# Mutating an antibody Fv against a Geomicrobium WYL domain

The site on this WYL domain-containing protein from Geomicrobium posed a mixed chemical problem: aromatic side chains that favor burial lay among lysines, arginines and backbone groups that need polar partners. All structures and binding changes below came from computation, and none was confirmed by measurement.

Target sequence: MQTILENSCVKRQKLCMIYKSESGNFTKRVVLIQTYDDRLINAWCFKSQAYRRFLRKNILAIEPVNTYG

Starting Fv: VH: QVHLVQSGSELKKPGASVKVSCKASGYGAKLKPVKWVRQAPGQGLEWMGWILAQILEPAYAQGFTGRFVFSLDTSVDTAFLEISSLKTEDTGIYYCATEEEIKVLVGEKDHDFIEVWGRGTLVTVSS VL: QSVLTQPPSASGTPGQSVNISCSGSSSNIGNNDVYWYQQLPGTAPKLLIYRNDLRQSGVPDRFSGSKSDTSASLAISGLRSEDEADYYCATDDDNSPVKLFGGGTKLTVL

Co-folded model of the target and the binder:
């Protein structure tokens, strides 16, 4: 996870994330990491067109968006 | 407190171009996301798209994928909307909007921004 | 034609309540968050409600939002004359990188 977050932040790699919301729902989001620390990720959420904060503990899966085209 | 200052009204003829500016100012101003919205006279709101300072990769709504260009100059915290080959149906008010981060409440991880709007720029296209 | 359908007008008297509806589809309201905007005459839009039911800071608690299935509603209780405005729902859309606006509802306070 650490390398994936850093690549998104530095190299502008879009990430696909499965996130567990506080309501218990699972959502799939495409994000671009702006900043992060041990607890929180601040990322542009392409779905909501806004910067959102995500708890790292609530991230169930995260991977780079496929760039083959 | 961030606020957005938009350039003054424009009167243009069909076929001309216009460039509308949107400058972030005020305490702690940073121009990160910029969203553009059009409102034709007497009509509703239309999201035109957005541009993100982090990657300078604009996104456009389907009706705005041609003559409309978003850009940013982060050195002066200013966003621009350029409309080329103006048509009379381009007449309207063009708003810019951004977000301002506010203190996150404990336990409410998604309550962390206020949306800030400019006052709009009237663009009139007439013969 | 607007993908999100709102009644073109609504009315109420001071002190009463009004609901403004917004109807869409599974690809927009069904799968995505709903937002509500107020536009006072001659001014820029103002965000009232985001993520279906959360009020932006500074918005009075007499404004509330809800959604069910492919529909959303803005409720305004304790109507005041200053609530006379146009109200727009907006939502994200599975098929677009940009939000959609509803057609707007003109609220008259009689």
């Amino acid at each position: 996870m650490q390398t994936i977050l850093e690549n998104s932040c530095v190299k502008r790699q879009k990430l696909c994330m499965i996130y567990k919301s506080e309501s218990g729902n699972f959502t799939k989001r495409v994000v671009l990491i702006q900043t992060y620390d041990d607890r929180l990720i601040n990322a542009w959420c392409f779905k909501s067109q806004a910067y959102r904060r995500f708890l790292r503990k609530n991230i169930l899966a995260i991977e780079p968006v496929n760039t083959y085209g | 407190q961030v606020h957005l200052v938009q350039s003054g009204s424009e009167l243009k003829k069909p076929g001309a171009s216009v460039k509308v500016s949107c400058k972030a100012s005020g305490y702690g101003a940073k121009l990160k996301p910029v969203k553009w919205v059009r409102q034709a006279p007497g009509q509703g709101l239309e999201w035109m798209g957005w541009i993100l300072a982090q990657i300078l990769e604009p996104a456009y709504a389907q009706g705005f994928t041609g003559r409309f260009v978003f850009s940013l100059d982060t050195s002066v915290d200013t966003a621009f909307l350029e409309i080329s080959s103006l048509k009379t149906e381009d007449t309207g008010i063009y708003y810019c909007a951004t977000e301002e981060e506010i203190k996150v409440l404990v336990g409410e991880k998604d309550h962390d921004f206020i949306e800030v709007w400019g006052r709009g720029t009237l663009v009139t296209v007439s013969s | 034609q607007s993908v999100l359908t709102q009644p073109p007008s609504a009315s109420g008297t001071p002190g009463q309540s009004v609901n403004i509806s917004c109807s869409g589809s599974s690809s927009n309201i069904g799968n995505n968050d709903v937002y509500w905007y107020q536009q006072l005459p001659g001014t820029a839009p103002k965000l009232l409600i985001y993520r279906n039911d959360l009020r932006q800071s500074g918005v009075p608690d007499r404004f509330s939002g809800s959604k069910s299935d492919t529909s959303a509603s803005l409720a305004i209780s304790g109507l005041r004359s200053e609530d006379e405005a146009d109200y727009y729902c907006a939502t994200d859309d599975d098929n677009s990188p940009v939000k959609l606006f509803g057609g707007g509802t003109k609220l008259t306070v009689l």

Residues were numbered sequentially along each chain, without an antibody numbering scheme. Each mutant was compared with the parent sequence, the best design up to that point, and its mutations were carried forward only if it replaced that parent.

## The aromatic patch and its basic rim

The first mutant, heavy-chain Pro33→Tyr + Leu52→Gln, altered two residues resting against target Trp44 and Tyr51. When introduced, the pair impaired predicted binding. No reliable complex emerged; added bulk or polarity may have disturbed the aromatic patch.

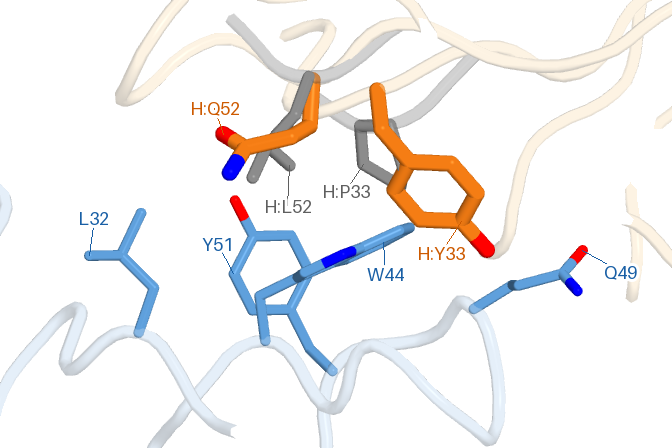
Heavy-chain Pro33→Tyr + Leu52→Gln near target Trp44 and Tyr51, with old side chains gray, new ones orange and target residues blue. In every panel, a dashed line is a polar contact in that particular model; some don't hold up in repeat predictions, and the text doesn't count them.

Heavy-chain Trp50→Thr + Glu101→Trp + Lys109→His replaced, respectively, a ring against target Trp44, Phe46 and Gln49, a salt bridge to target Arg53 and a contact with target Glu22. In their presence, modelled binding appeared diminished. The binding mode was uncertain, and losing either the ring or the salt bridge could have been responsible.

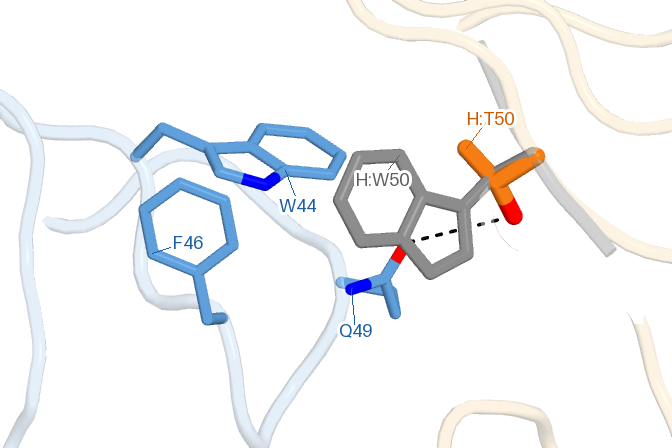
Heavy-chain Trp50→Thr near target Trp44, Phe46 and Gln49.

Light-chain Asn32→Asp changed a residue that grazed target Lys47. In silico, affinity was on par with the parent sequence. The aspartate formed a salt bridge with that lysine, perhaps too exposed to water to add much.

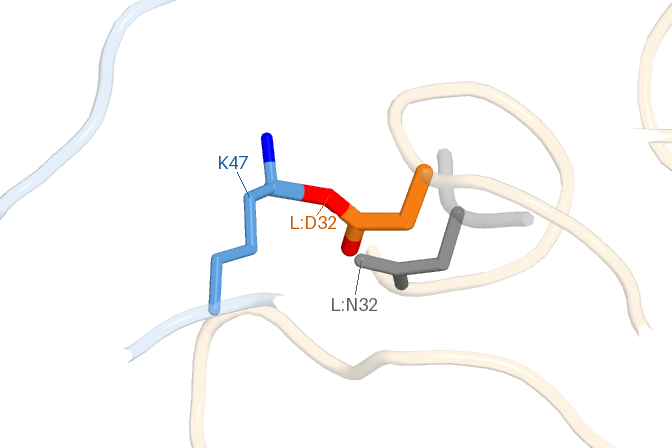
Light-chain Asn32→Asp beside target Lys47.

Heavy-chain Leu52→Phe + Lys109→Val + Asp112→Trp altered contacts with target Trp44 and Tyr51, a contact with target Glu22 and a marginal approach to target Arg53, respectively. Predicted affinity was seemingly lower. The Fv could not be placed reliably, possibly because one of the new rings crowded the interface.

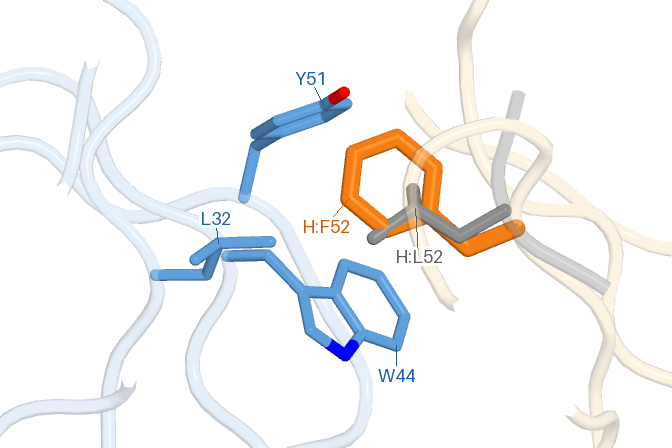
Heavy-chain Leu52→Phe near target Leu32, Trp44 and Tyr51.

Heavy-chain Trp50→Met + Gln54→Met was combined with light-chain Asn31→Leu. Besides the tryptophan's aromatic contacts, this involved a glutamine that touched target Leu32 and hydrogen-bonded to target Arg12, Ile33 and Tyr51, and an asparagine whose backbone bonded to target Lys47. Set against the parent sequence, the mutant was predicted to bind far more weakly. No dependable pose remained, and the tryptophan's loss was again one possible cause.

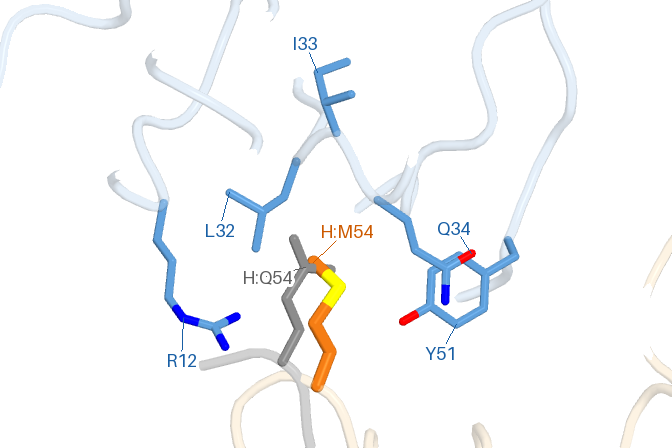
Heavy-chain Gln54→Met near target Arg12, Leu32, Ile33 and Tyr51.

## The light-chain side and neighboring loops

Heavy-chain Lys109→Gln + Asp110→Glu, with light-chain Asp92→Ile, changed residues that respectively met target Glu22, skimmed target Arg53 and lay against target Lys47 and Ser48. Introducing them left computed affinity essentially unchanged. Gln109 made no lasting contact, Glu110 skimmed target Arg52, and Ile92 met target Ser48 and Gln49. A new salt bridge from light-chain Asp94 to target Lys47 may have offset lost contacts with target Lys47, Ser48 and Tyr51.

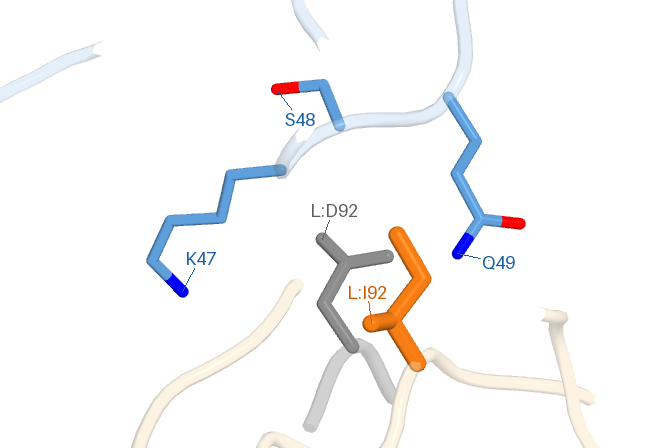
Light-chain Asp92→Ile beside target Lys47, Ser48 and Gln49.

Heavy-chain Gln54→Lys, with light-chain Tyr35→Asp + Arg51→Glu, replaced the hydrogen-bonding glutamine, a tyrosine at the fringe of target Ser48 and an arginine lying against target Arg52. When introduced, these severely impaired predicted binding. Although glutamate might seem a natural partner for target Arg52, no credible complex formed, and the cause could not be isolated.

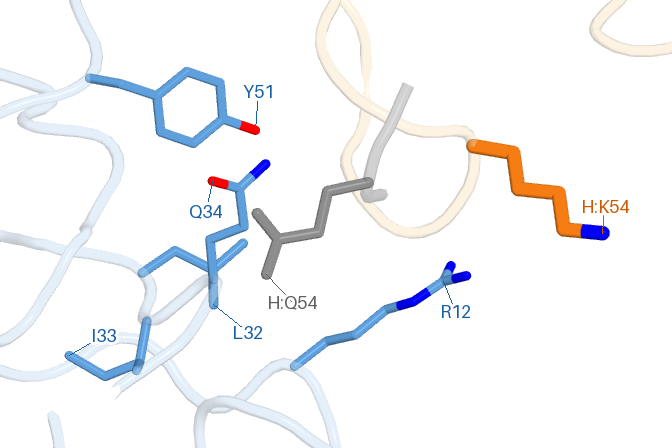
Heavy-chain Gln54→Lys, laid onto the earlier pose, near target Arg12, Leu32, Ile33 and Tyr51.

Light-chain Leu54→Arg changed a residue with no persistent target contact. In its presence, modelled binding appeared unaffected. The arginine also stayed clear of the target, which probably explained the result.

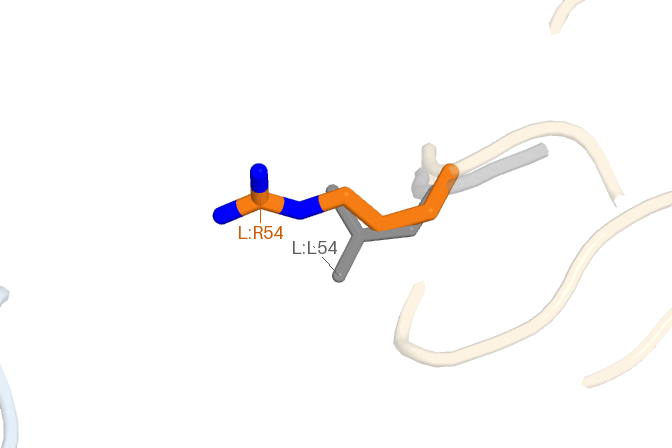
Light-chain Leu54→Arg, with no target residue close enough to draw.

Light-chain Arg51→Leu altered only the arginine lying against the like-charged target Arg52. In silico, affinity declined relative to the parent sequence. The pose became uncertain, suggesting that the arginine contributed despite its charge. Guanidinium groups can stack, an interaction unavailable to leucine or glutamate.

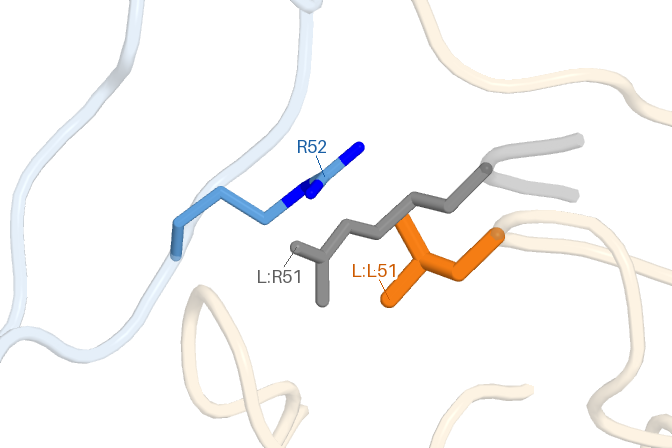
Light-chain Arg51→Leu beside target Arg52.

## Heavy-chain CDR3 and the target segment from Lys47 to Arg53

Heavy-chain Val106→Phe + Gly107→Ser changed two residues without stable target contacts. Predicted affinity was seemingly higher, and this mutant became the parent sequence. Phe106 made no lasting contact, but the Ser107 backbone hydrogen-bonded to target Arg53. Heavy-chain Asp110 also bonded to that arginine's backbone, and heavy-chain Glu108 reached target Leu55. The pair probably reshaped the loop, though neither mutation could be credited alone.

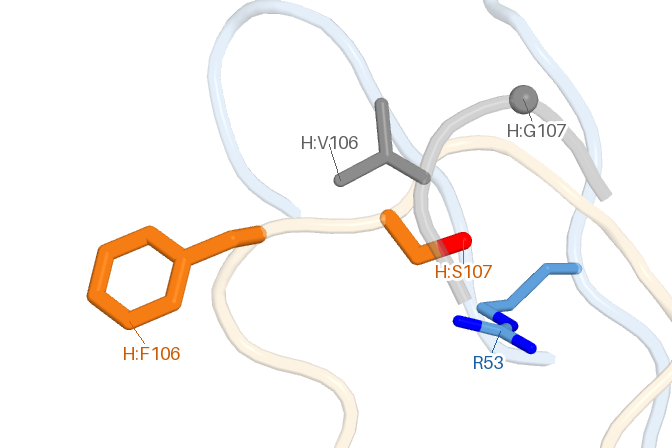
Heavy-chain Val106→Phe + Gly107→Ser near target Arg53, with the old binder laid onto the new pose.

Heavy-chain Glu99→Phe was combined with light-chain Asn31→Ala + Arg51→Gln. The glutamate had touched target Ala50 and Tyr51 and bonded to the latter's backbone, while the light-chain residues had engaged target Lys47 and Arg52. Against the parent sequence, the mutant was predicted to bind much more weakly. Its placement was unreliable; losing the arginine or the glutamate's hydrogen bond offered likely explanations.

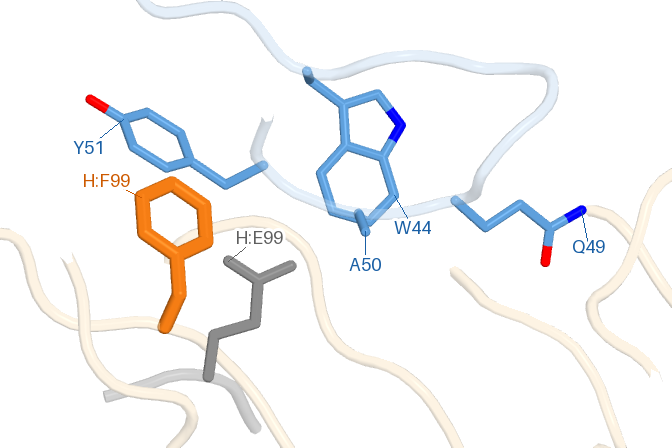
Heavy-chain Glu99→Phe near target Trp44, Gln49, Ala50 and Tyr51.

Heavy-chain Lys35→Tyr + Ile55→Leu replaced a hydrogen-bond donor to the target Gln49 backbone and a side chain against target Leu32 and Phe46. Introducing the pair sharply decreased computed affinity. No trustworthy pose resulted, and the lysine replacement, chemically the larger change, was the likelier cause.

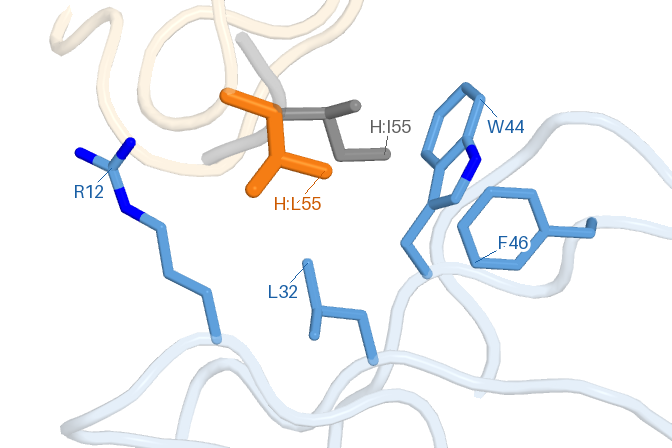
Heavy-chain Ile55→Leu, laid onto the earlier pose, near target Arg12, Leu32, Trp44 and Phe46.

Light-chain Asp92→Glu lengthened a side chain that now touched only target Ser48. When introduced, it improved predicted binding and was carried forward. The glutamate reached both target Lys47 and Ser48, although heavy-chain Glu99 lost contact with target Ala50 and light-chain Lys99 lost a hydrogen bond to target Gln49. Extra reach with the charge retained probably suited this basic loop.

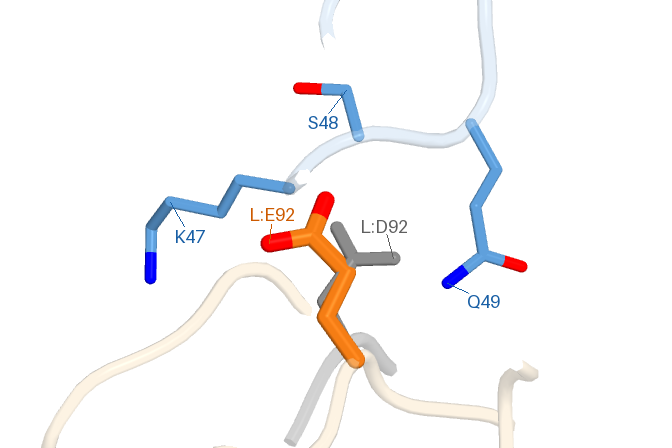
Light-chain Asp92→Glu beside target Lys47, Ser48 and Gln49.

Heavy-chain Asp112→Tyr changed a residue that then had no consistent target contact. In its presence, modelled binding appeared diminished. The tyrosine lay against target Arg53 and heavy-chain Glu101 gained a salt bridge to that arginine, but the heavy-chain Ser107 backbone bond to it disappeared. The ring may have disturbed the loop's fit.

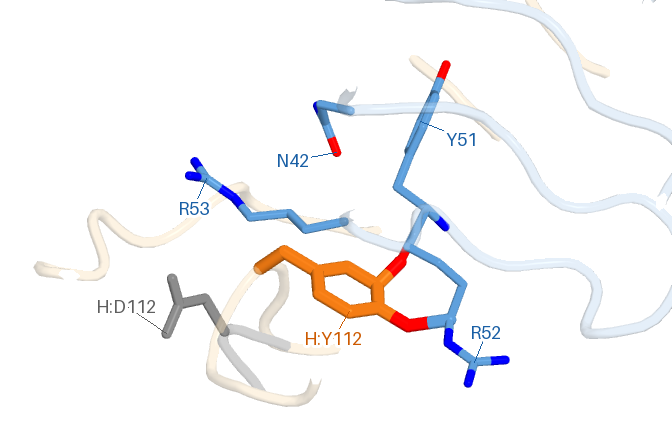
Heavy-chain Asp112→Tyr near target Asn42, Tyr51, Arg52 and Arg53, with the old binder laid onto the new pose.

## The heavy-chain face from target Arg12 to Arg53

Heavy-chain Gln54→Ile + Ser107→Gln changed the glutamine bonded to target Arg12, Ile33 and Tyr51 and the serine bonded to target Arg53. In silico, affinity roughly matched the parent sequence. Ile54 rested against target Arg12 and Leu32, Gln107 brushed target Arg39 and Leu40, and heavy-chain Lys32 lost contact with target Tyr51. The old hydrogen bonds thus seemed dispensable, perhaps offset by nonpolar packing.

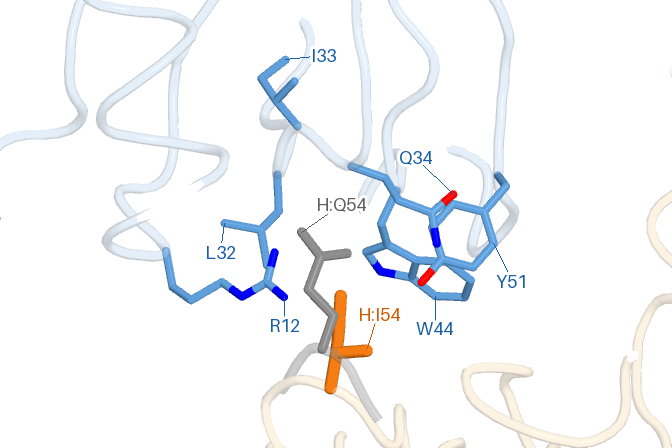
Heavy-chain Gln54→Ile near target Arg12, Leu32, Ile33 and Tyr51.

Heavy-chain Glu99→Thr + Ser107→Thr, with light-chain Arg51→Met, altered partners of target Tyr51, Arg53 and Arg52, respectively. Predicted affinity was seemingly far lower. The complex was poorly defined, as in the other mutant that replaced both this glutamate and this arginine.

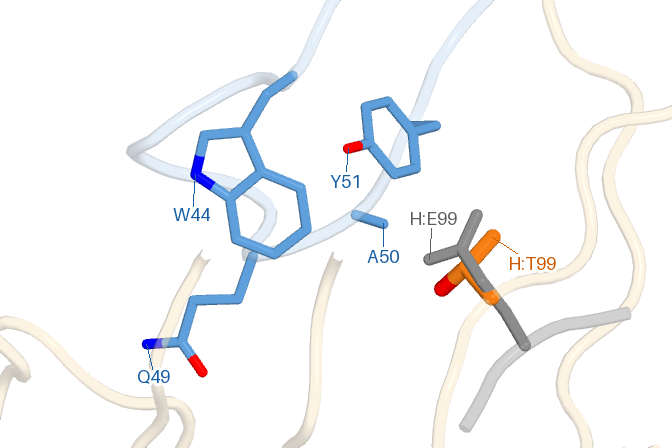
Heavy-chain Glu99→Thr near target Trp44, Gln49, Ala50 and Tyr51.

Heavy-chain Lys35→Gln changed only the donor to the target Gln49 backbone. Against the parent sequence, the mutant was predicted to bind far more weakly. No convincing pose was found. Glutamine, like tyrosine, can donate hydrogen bonds, so the lysine's charge or flexible reach probably mattered.

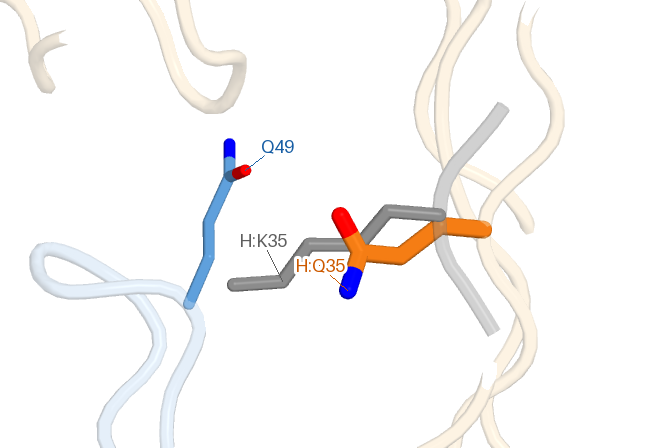
Heavy-chain Lys35→Gln beside target Gln49.

Heavy-chain Lys32→Leu + Pro33→Ser + Gln54→Arg changed residues against target Tyr51 and Trp44, along with the glutamine bonded to target Arg12, Ile33 and Tyr51. Introducing them increased computed affinity, and all were kept. Leu32 and Ser33 preserved the aromatic contacts. Arg54, despite the nearby charge of target Arg12, hydrogen-bonded to it through its own backbone, and also to target Gln34 and the target Cys9 and Ile33 backbones.

Elsewhere, heavy-chain Glu57 formed a salt bridge with target Lys14, heavy-chain Phe106 met target Asp37 and light-chain Glu92 bonded to target Ser48, while light-chain Asn31 lost its bond to target Lys47. The wider polar network may have helped, but no mutation was isolated.

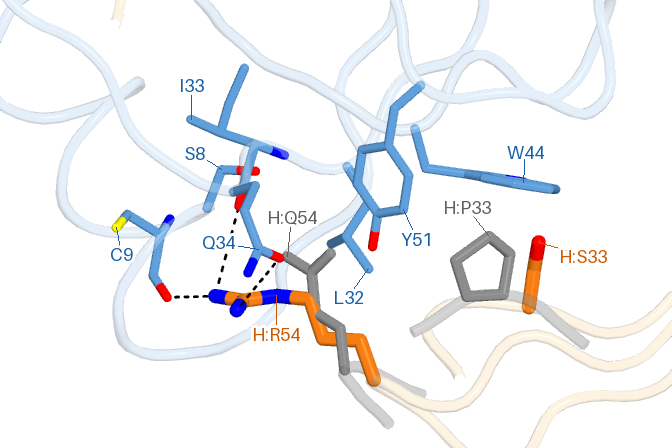
Heavy-chain Pro33→Ser + Gln54→Arg near target Cys9, Ile33, Gln34, Trp44 and Tyr51.

## The resulting interface

The best design carried heavy-chain Lys32→Leu + Pro33→Ser + Gln54→Arg + Val106→Phe + Gly107→Ser and light-chain Asp92→Glu. It was predicted to bind far better than the starting Fv, with a confidently modelled interface.

Final Fv: VH: QVHLVQSGSELKKPGASVKVSCKASGYGAKLLSVKWVRQAPGQGLEWMGWILARILEPAYAQGFTGRFVFSLDTSVDTAFLEISSLKTEDTGIYYCATEEEIKVLFSEKDHDFIEVWGRGTLVTVSS VL: QSVLTQPPSASGTPGQSVNISCSGSSSNIGNNDVYWYQQLPGTAPKLLIYRNDLRQSGVPDRFSGSKSDTSASLAISGLRSEDEADYYCATEDDNSPVKLFGGGTKLTVL

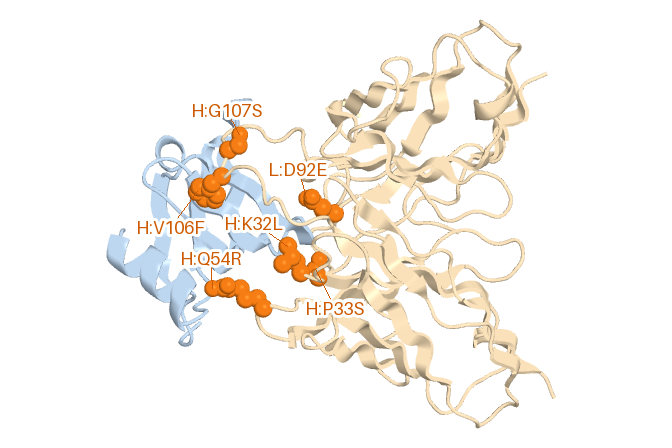
The final complex, with the target pale blue, the binder pale orange and side chains differing from the start as orange spheres.

The predictions favored covering target Trp44, Phe46 and Tyr51 with heavy-chain Trp50 and Leu52, flanked by Leu32 and a small residue at 33. They favored heavy-chain Lys35 and Glu99 as partners for the target Gln49 and Tyr51 backbones, and light-chain Arg51 against target Arg52. Single mutants supported Lys35 and Arg51; the evidence for Trp50, Leu52 and Glu99 came only from combinations.

At the rim, the predictions favored a long acidic side chain at light-chain 92, beside target Lys47 and Ser48, and a heavy-chain CDR3 whose backbone reached target Arg53. In the final model, that loop also laid Phe106 against target Thr35, Asp37, Leu40 and Asn42, while Glu108 and Asp112 formed salt bridges with target Arg39 and Arg53. Heavy-chain 54 accommodated glutamine, isoleucine or arginine, with arginine making the broadest contacts.

The predictions disfavored replacing heavy-chain Lys35, placing an aromatic ring at heavy-chain 112, and removing light-chain Arg51 merely because it faced a like charge.